Client: The target is a bacterial nuclear transport factor 2 family protein: MQDAIAELEERLRQAMLASDVAALDELIADDLVFTLPTGALANKQMDLDAHRSGSEKLTAVKFLERQVQIYDKVAIVTVKTELAGTYEGENLTGTYRYTRVWAQPQGRWQIVAGHVSRVL

The starting minibinder is: GIEEKKRKVLEAVREADEKLKGMPPSEEEMRIVKDFFRAARTHIKNMDIAELKMFIRAKQYEFEDSEVLSPEVKEFMDKLFEEMLEILNQ

Folding the sequences together gives this model.
């Protein structure tokens, strides 16, 4: 189960880097709630639209210090992430920490919740 | 600069708040819109521009998905969100 989540996390990393909307659509639950660094809540449509339009364009995604905690059919991932890229023309380059919650709302592992903060 | 863009964005929010008085939303709609105005006044100065653009985009999606907001209020607020983004893209 740890290996399955690690593989999914690598698929997510590649999808983010490639702006692979089809892969992101598969990996992300329809009712995703994602907390941005400002505390604002983003949903699946916003995330997919950002990649589809090029509004979010990542040129590097590096996962460090990934930890996976399994609670029955729920997995909690924390991961330090070095990003390079832009959001709507603004530089995103920096170090972040994600918390992602994986669950199986449709019988397969999908991200159902998440939060990202800057690492100072 | 960044501070000037933030000042212009906050001015746009203030002007929208005044215009809203001419087309008063329901009490529940007004609560939702006032929460946004409060968040903008409280937090925008502490955001970098990328964070601010993400904040505005997130609110666009939230308001579009709202089951409480009337189409008139949604359109009014969407025009404000687009104006804010245009200011930031200058």
């Amino acid at each position: 189960m740890q290996d399955a989540i690690a593989e999914l996390e690598e698929r997510l990393r590649q999808a983010m880097l490639a702006s692979d909307v089809a892969a992101l659509d598969e990996l992300i639950a329809d009712d995703l709630v994602f907390t941005l660094p400002t505390g604002a809540l983003a949903n699946k449509q916003m995330d997919l639209d950002a990649h589809r339009s090029g509004s979010e364009k990542l040129t590097a995604v590096k996962f460090l210090e990934r930890q996976v905690q399994i609670y029955d059919k729920v997995a909690i991932v924390t991961v330090k992430t070095e990003l390079a890229g832009t959001y709507e023309g603004e530089n995103l380059t920096g170090t972040y920490r994600y918390t992602r919650v994986w669950a199986q709302p449709q019988g397969r592992w999908q991200i159902v919740a998440g939060h990202v903060s800057r690492v100072l | 600069g960044i501070e000037e863009k933030k000042r212009k964005v906050l001015e746009a929010v203030r002007e929208a708040d005044e215009k809203l008085k001419g087309m008063p939303p329901s009490e529940e709609e007004m609560r939702i819109v006032k929460d946004f105005f409060r968040a903008a006044r409280t937090h925008i100065k502490n955001m970098d521009i990328a964070e601010l653009k993400m904040f505005i985009r997130a609110k666009q999606y939230e308001f579009e998905d709202s089951e409480v907001l009337s189409p008139e209020v949604k359109e009014f607020m969407d025009k404000l969100f687009e104006e804010m983004l245009e200011i930031l893209n200058q």

Consultant: All structures and binding effects here are computed estimates, not measurements.

Client: Does swapping in A50S and Y61F give the binder better affinity?

Consultant: No, predicted affinity is far poorer, and no reliable bound arrangement emerges. Binder Ala50 lay against target Glu90, while binder Tyr61 rested on target Gln45, Met46 and Asp49, hydrogen-bonding to the last. Phenylalanine lacks the hydroxyl for that bond, though either swap could be responsible. The start remains the working design.

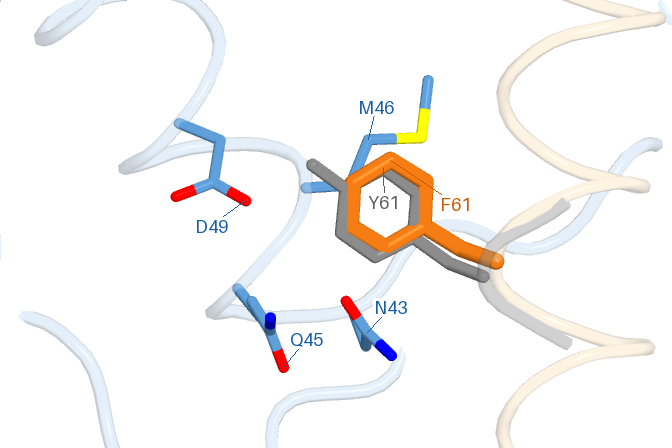
Y61F near target Gln45, Met46 and Asp49, with the old side chain gray, the new orange and target residues blue. These views use one predicted model apiece and draw its polar contacts as dashes; the discussion ignores those that don't recur across predictions.

Client: Does M54K with R57S raise, lower or preserve binding?

Consultant: It lowers predicted binding sharply, leaving the placement uncertain. Binder Met54 touched target Tyr87 and Leu92, and binder Arg57 formed a salt bridge with target Glu88. Lysine plausibly puts charge on a greasy patch, and serine cannot make the bridge.

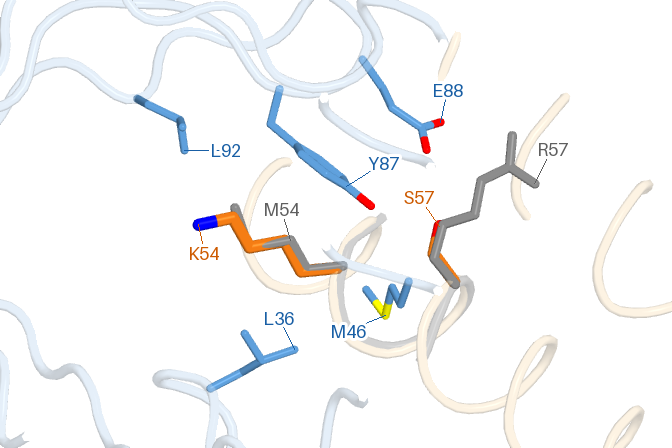
M54K and R57S overlaid on the earlier pose, near target Tyr87, Glu88 and Leu92.

Client: Do R57S and Y61Q strengthen binding?

Consultant: No, modelled binding gets much weaker, without a dependable pose. Both original side chains, on binder helix 3, leaned on target Met46 and bonded to an acidic residue. Their smaller replacements probably cover less of that surface.

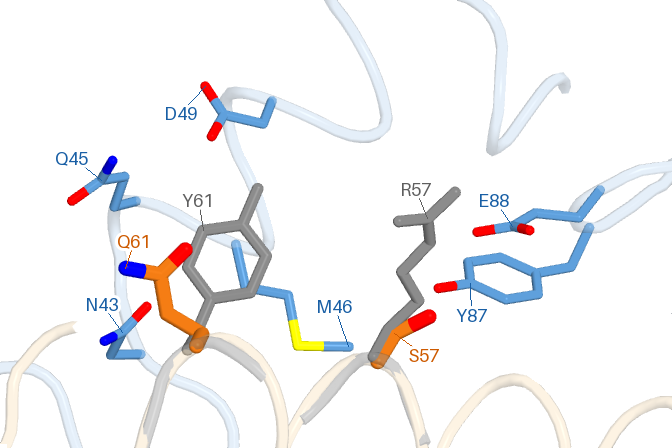
R57S and Y61Q overlaid on the earlier pose, near target Met46, Asp49 and Glu88.

Client: Would a candidate with K53I, R57E and Y61F outcompete the working design?

Consultant: No, it is predicted to lose badly, with no settled docking. Binder Lys53 paired with target Glu90 and hydrogen-bonded to the backbone of target Glu88. Isoleucine can do neither, and binder Glu57 might repel Glu88. The Tyr61 hydroxyl disappears too, so the blame cannot be assigned.

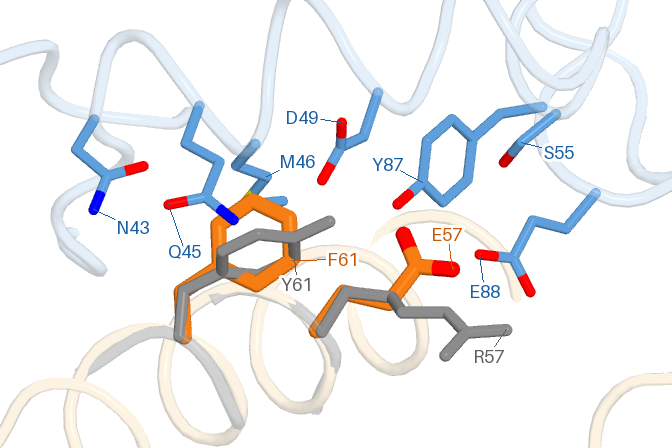
Y61F and R57E overlaid on the earlier pose, near target Met46, Asp49 and Glu88.

Client: Does A58V strengthen or weaken the complex?

Consultant: It weakens the predicted complex. Binder Ala58 touched target Met46. Valine keeps that contact and adds target Ala40, while binder Lys53 gains contact with target Glu88. The contacts don't explain the loss, though valine's branched side chain suits a helix less well. Alanine stays.

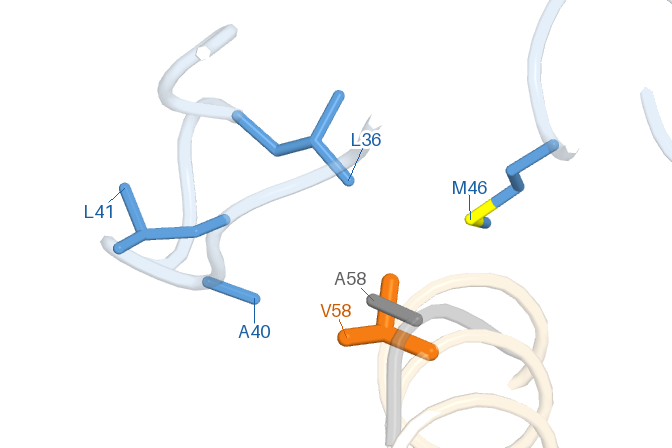
A58V near target Ala40 and Met46.

Client: Are M47Y, A58M and Y61F together favourable or unfavourable?

Consultant: Strongly unfavourable in the prediction, which cannot place the binder with certainty. Binder Met47, in a loop, lay against target Thr38. Bulkier residues there and at 58 may crowd the interface, on top of the missing hydroxyl at 61.

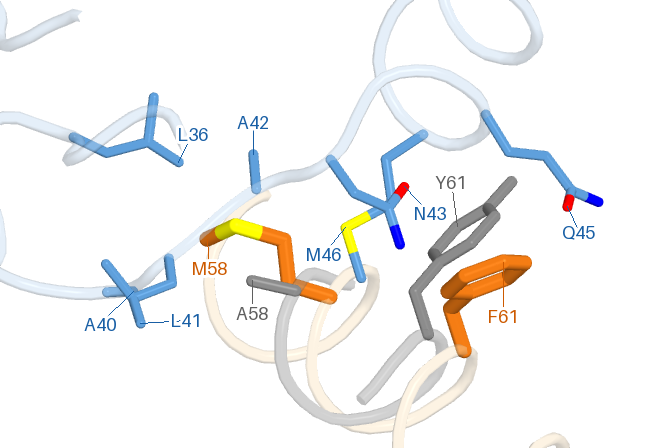
Y61F and A58M near target Ala40, Gln45 and Met46.

Client: Does I49L give better affinity than the working design has?

Consultant: Yes, better predicted affinity, so this becomes the working design. Binder Leu49 sits against target Glu90 as isoleucine did. Elsewhere, binder Glu51 gains a salt bridge to target Arg118, and binder Met54 loses touch with target Leu92. Leucine's greater preference for helices may steady the start of helix 3.

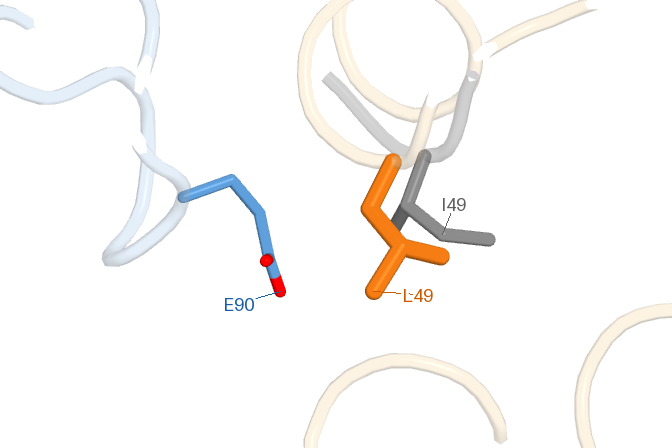
I49L beside target Glu90.

Client: What do D48E, M54L and Y61Q do to binding?

Consultant: They lower it greatly in the model, and the pose becomes unreliable. Binder Asp48 bridged to target Arg118, and glutamate keeps the charge but changes the reach. Leucine reshapes the contact with target Tyr87, and glutamine removes the ring at 61. Any of these could matter.

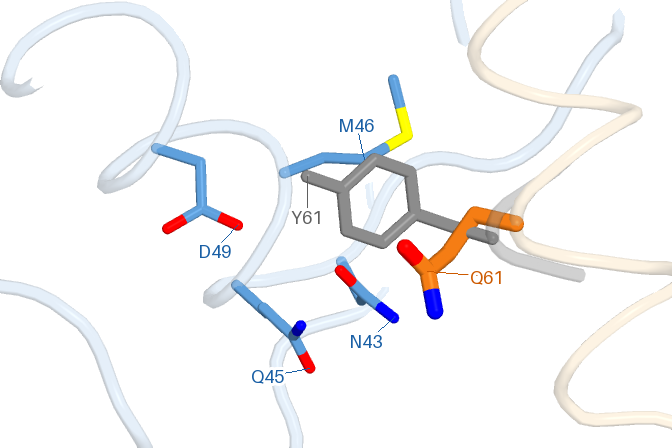
Y61Q near target Gln45, Met46 and Asp49.

Client: Do A39T, A50L and N89H strengthen binding?

Consultant: Yes, predicted binding strengthens, and all three are carried forward. Where alanine met only target Glu90, binder Leu50 also reaches target Tyr87 and Leu92, a good match for a hydrophobic side chain. Binder His89, on helix 4, rests against and hydrogen-bonds to target Glu88, which asparagine only grazed. Binder residue 39 has no lasting target contact either way. The binder's Met47 contact and Glu51 bridge are lost. Leu50 and His89 are plausible contributors, but neither is tested alone.

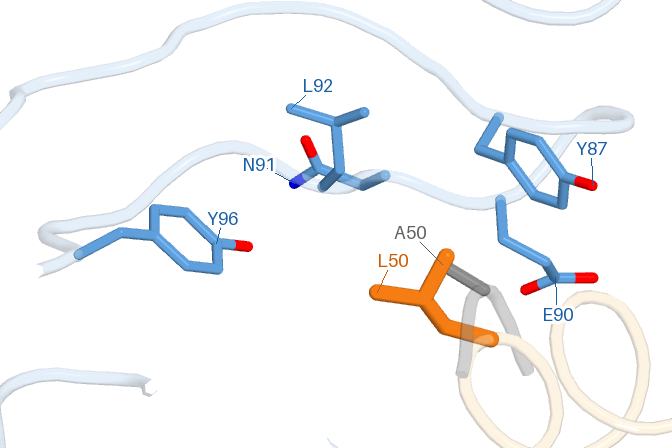
A50L near target Tyr87, Glu90 and Leu92.

Client: Would E51Q with Y61G outcompete that design?

Consultant: No, it is expected to lose by a wide margin, with no convincing pose. Binder Glu51 lay against target Thr38, and glutamine removes its charge. Glycine strips away the side chain that covered target Gln45, Met46 and Asp49, and may loosen the helix.

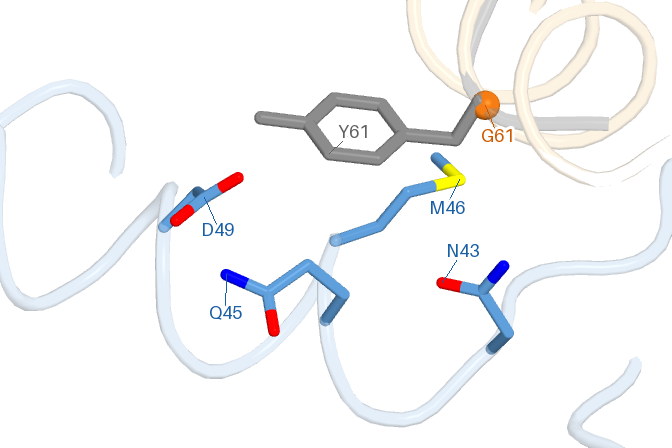
Y61G near target Gln45, Met46 and Asp49.

Client: Does Y61F alone strengthen or weaken the complex?

Consultant: It weakens the modelled complex. The ring still lies on target Gln45, Met46 and Asp49, and a backbone hydrogen bond to target Asn43 appears, but the bond to Asp49 is gone. Binder Arg57 also shifts its packing from target Met46 to Glu88. This suggests the hydroxyl itself matters, so tyrosine stays.

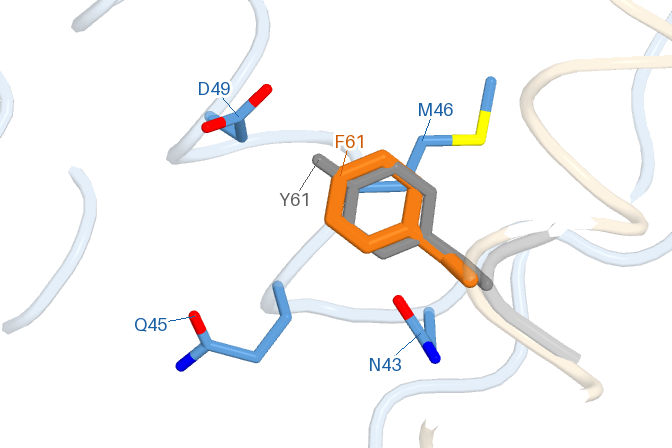
Y61F near target Asn43, Gln45, Met46 and Asp49.

Client: Is the combination of L50W, K53Y and Y61N favourable?

Consultant: It is predicted to be very unfavourable, and the docking is unresolved. Tryptophan may be too large for binder Leu50's place by target Tyr87 and Leu92. Tyrosine at 53 cannot form the salt bridge to target Glu90, and asparagine at 61 offers no ring.

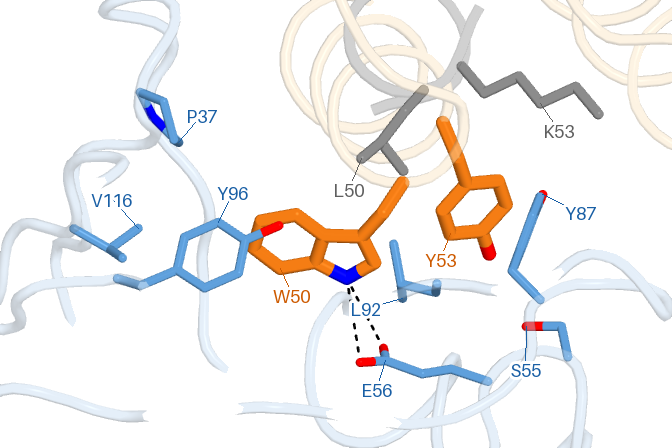
L50W and K53Y near target Tyr87, Leu92 and Tyr96.

Client: Do L50V, K53Y and A58R give better affinity?

Consultant: No, computed affinity is far poorer, with no trustworthy pose. Valine has less reach than binder Leu50, and the charge facing target Glu90 again disappears. Arginine may also fit badly where a small alanine met target Met46.

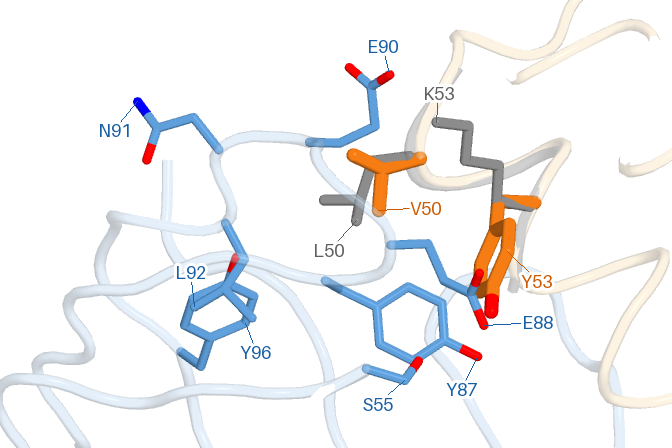
L50V and K53Y overlaid on the earlier pose, near target Tyr87, Glu88, Glu90 and Leu92.

Client: Do L50A, M54L and R57N raise, lower or preserve binding?

Consultant: They lower predicted binding steeply. Binder Ala50 only skims the target patch that leucine covered, while binder Leu54 still meets target Tyr87. Binder Asn57 hydrogen-bonds to target Tyr87 and Glu88, but gives up arginine's salt bridge and its contact with target Met46. The new bonds apparently cannot offset the combined losses.

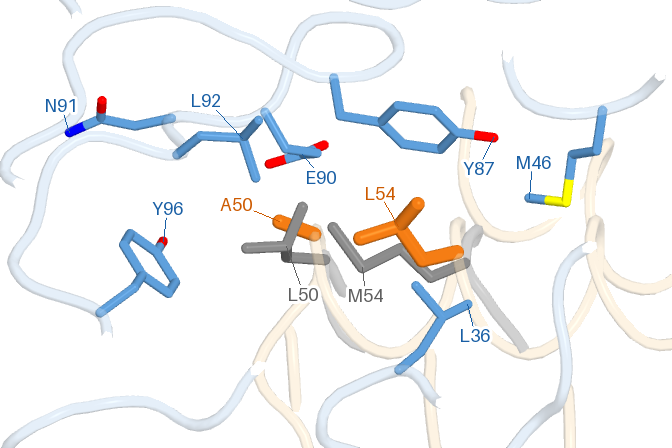
L50A and M54L near target Tyr87, Glu90 and Leu92.

Client: Do E51D and D65A strengthen binding?

Consultant: Yes, modelled binding strengthens, and both join the working design. Binder Asp51 keeps the contact with target Thr38 and restores the salt bridge to target Arg118, perhaps because the shorter acid positions its charge better. Binder residue 65 only brushes target Asn43 before and after. The bridge is a plausible cause, though the swaps are not separated.

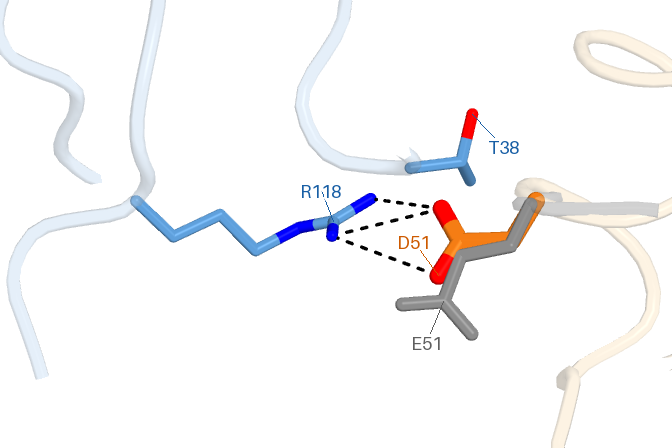
E51D near target Thr38 and Arg118.

Client: Would L49N, F55Y and A58K outcompete the working design?

Consultant: No, this candidate is predicted to fall far behind, with no clear bound position. Asparagine replaces the binder leucine resting on target Glu90, and suits a helix poorly. Binder Phe55 made only glancing contact with target Thr38 and Ala40. Lysine at 58 puts bulk and charge beside target Met46, a possible mismatch.

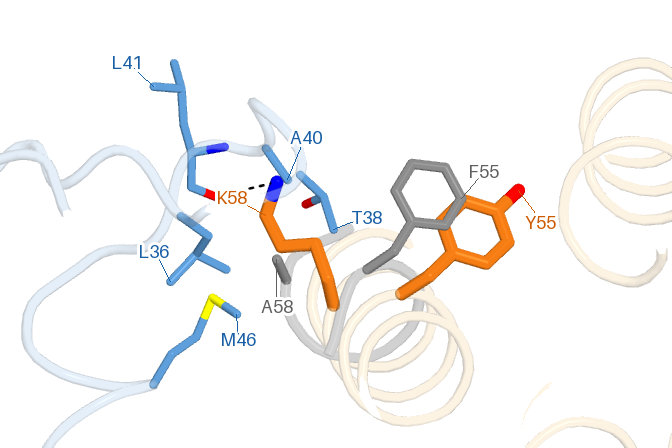
A58K and F55Y near target Thr38, Ala40 and Met46.

Client: Do T42E and E62Q strengthen or weaken the complex?

Consultant: They do neither in the prediction. These positions, on binder helices 2 and 3, have no persistent target contact before or after, which probably explains it. The swaps are not kept.

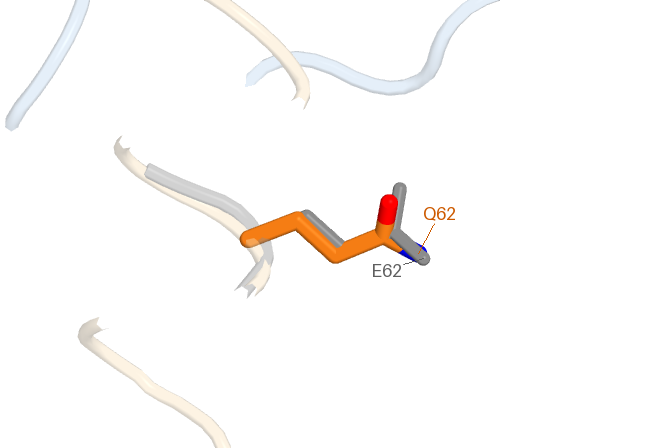
E62Q, with no target residue close enough to draw.

Client: Are M30E and K45D favourable or unfavourable?

Consultant: Neither, as their predicted effect is about neutral. Both sit on binder helix 2, and neither the old nor the new side chains engage the target consistently. The working design is unchanged.

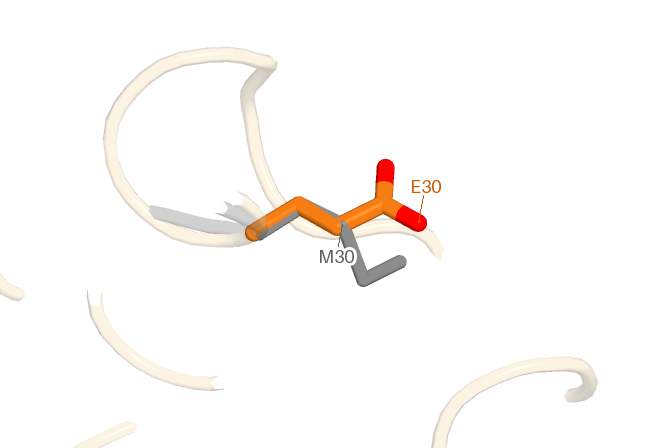
M30E, with no target residue close enough to draw.

Client: Which design is best overall?

Consultant: The one carrying A39T, I49L, A50L, E51D, D65A and N89H. It is predicted to bind far better than the start, with a confidently modelled interface. Its sequence is: GIEEKKRKVLEAVREADEKLKGMPPSEEEMRIVKDFFRTARTHIKNMDLLDLKMFIRAKQYEFEASEVLSPEVKEFMDKLFEEMLEILHQ

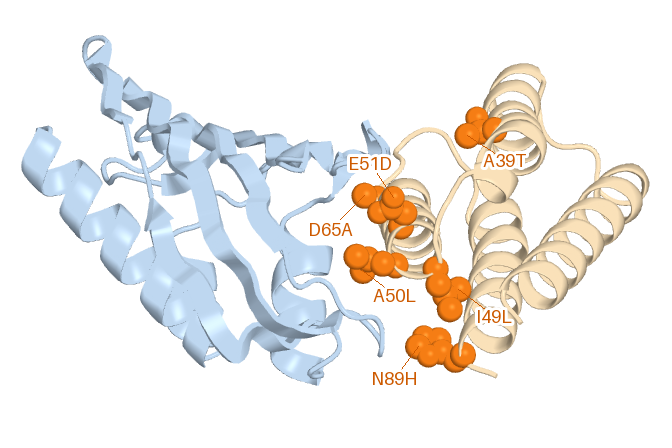
The final complex, with the target pale blue, the binder pale orange and side chains changed from the start as orange spheres.

Client: What does this target want from a binder?

Consultant: The predictions favor an interface carried by helix 3. Binder Leu50 and Met54 supply hydrophobic side chains around target Tyr87, with Leu50 also reaching target Leu92 and Met54 target Leu36. Around them, the binder's Lys53, Arg57 and Asp51 complement the charges of the target's Glu90, Glu88 and Arg118 respectively, and binder His89 adds a hydrogen bond to Glu88.

Single swaps give the clearest evidence, favoring leucine over isoleucine at binder position 49, alanine over valine at 58, and tyrosine over phenylalanine at 61, facing target Asp49. Combined swaps suggest, less certainly, avoiding bulk at 58, loss of the ring at 61, a charge at 54, or loss of the positive charges at 53 and 57.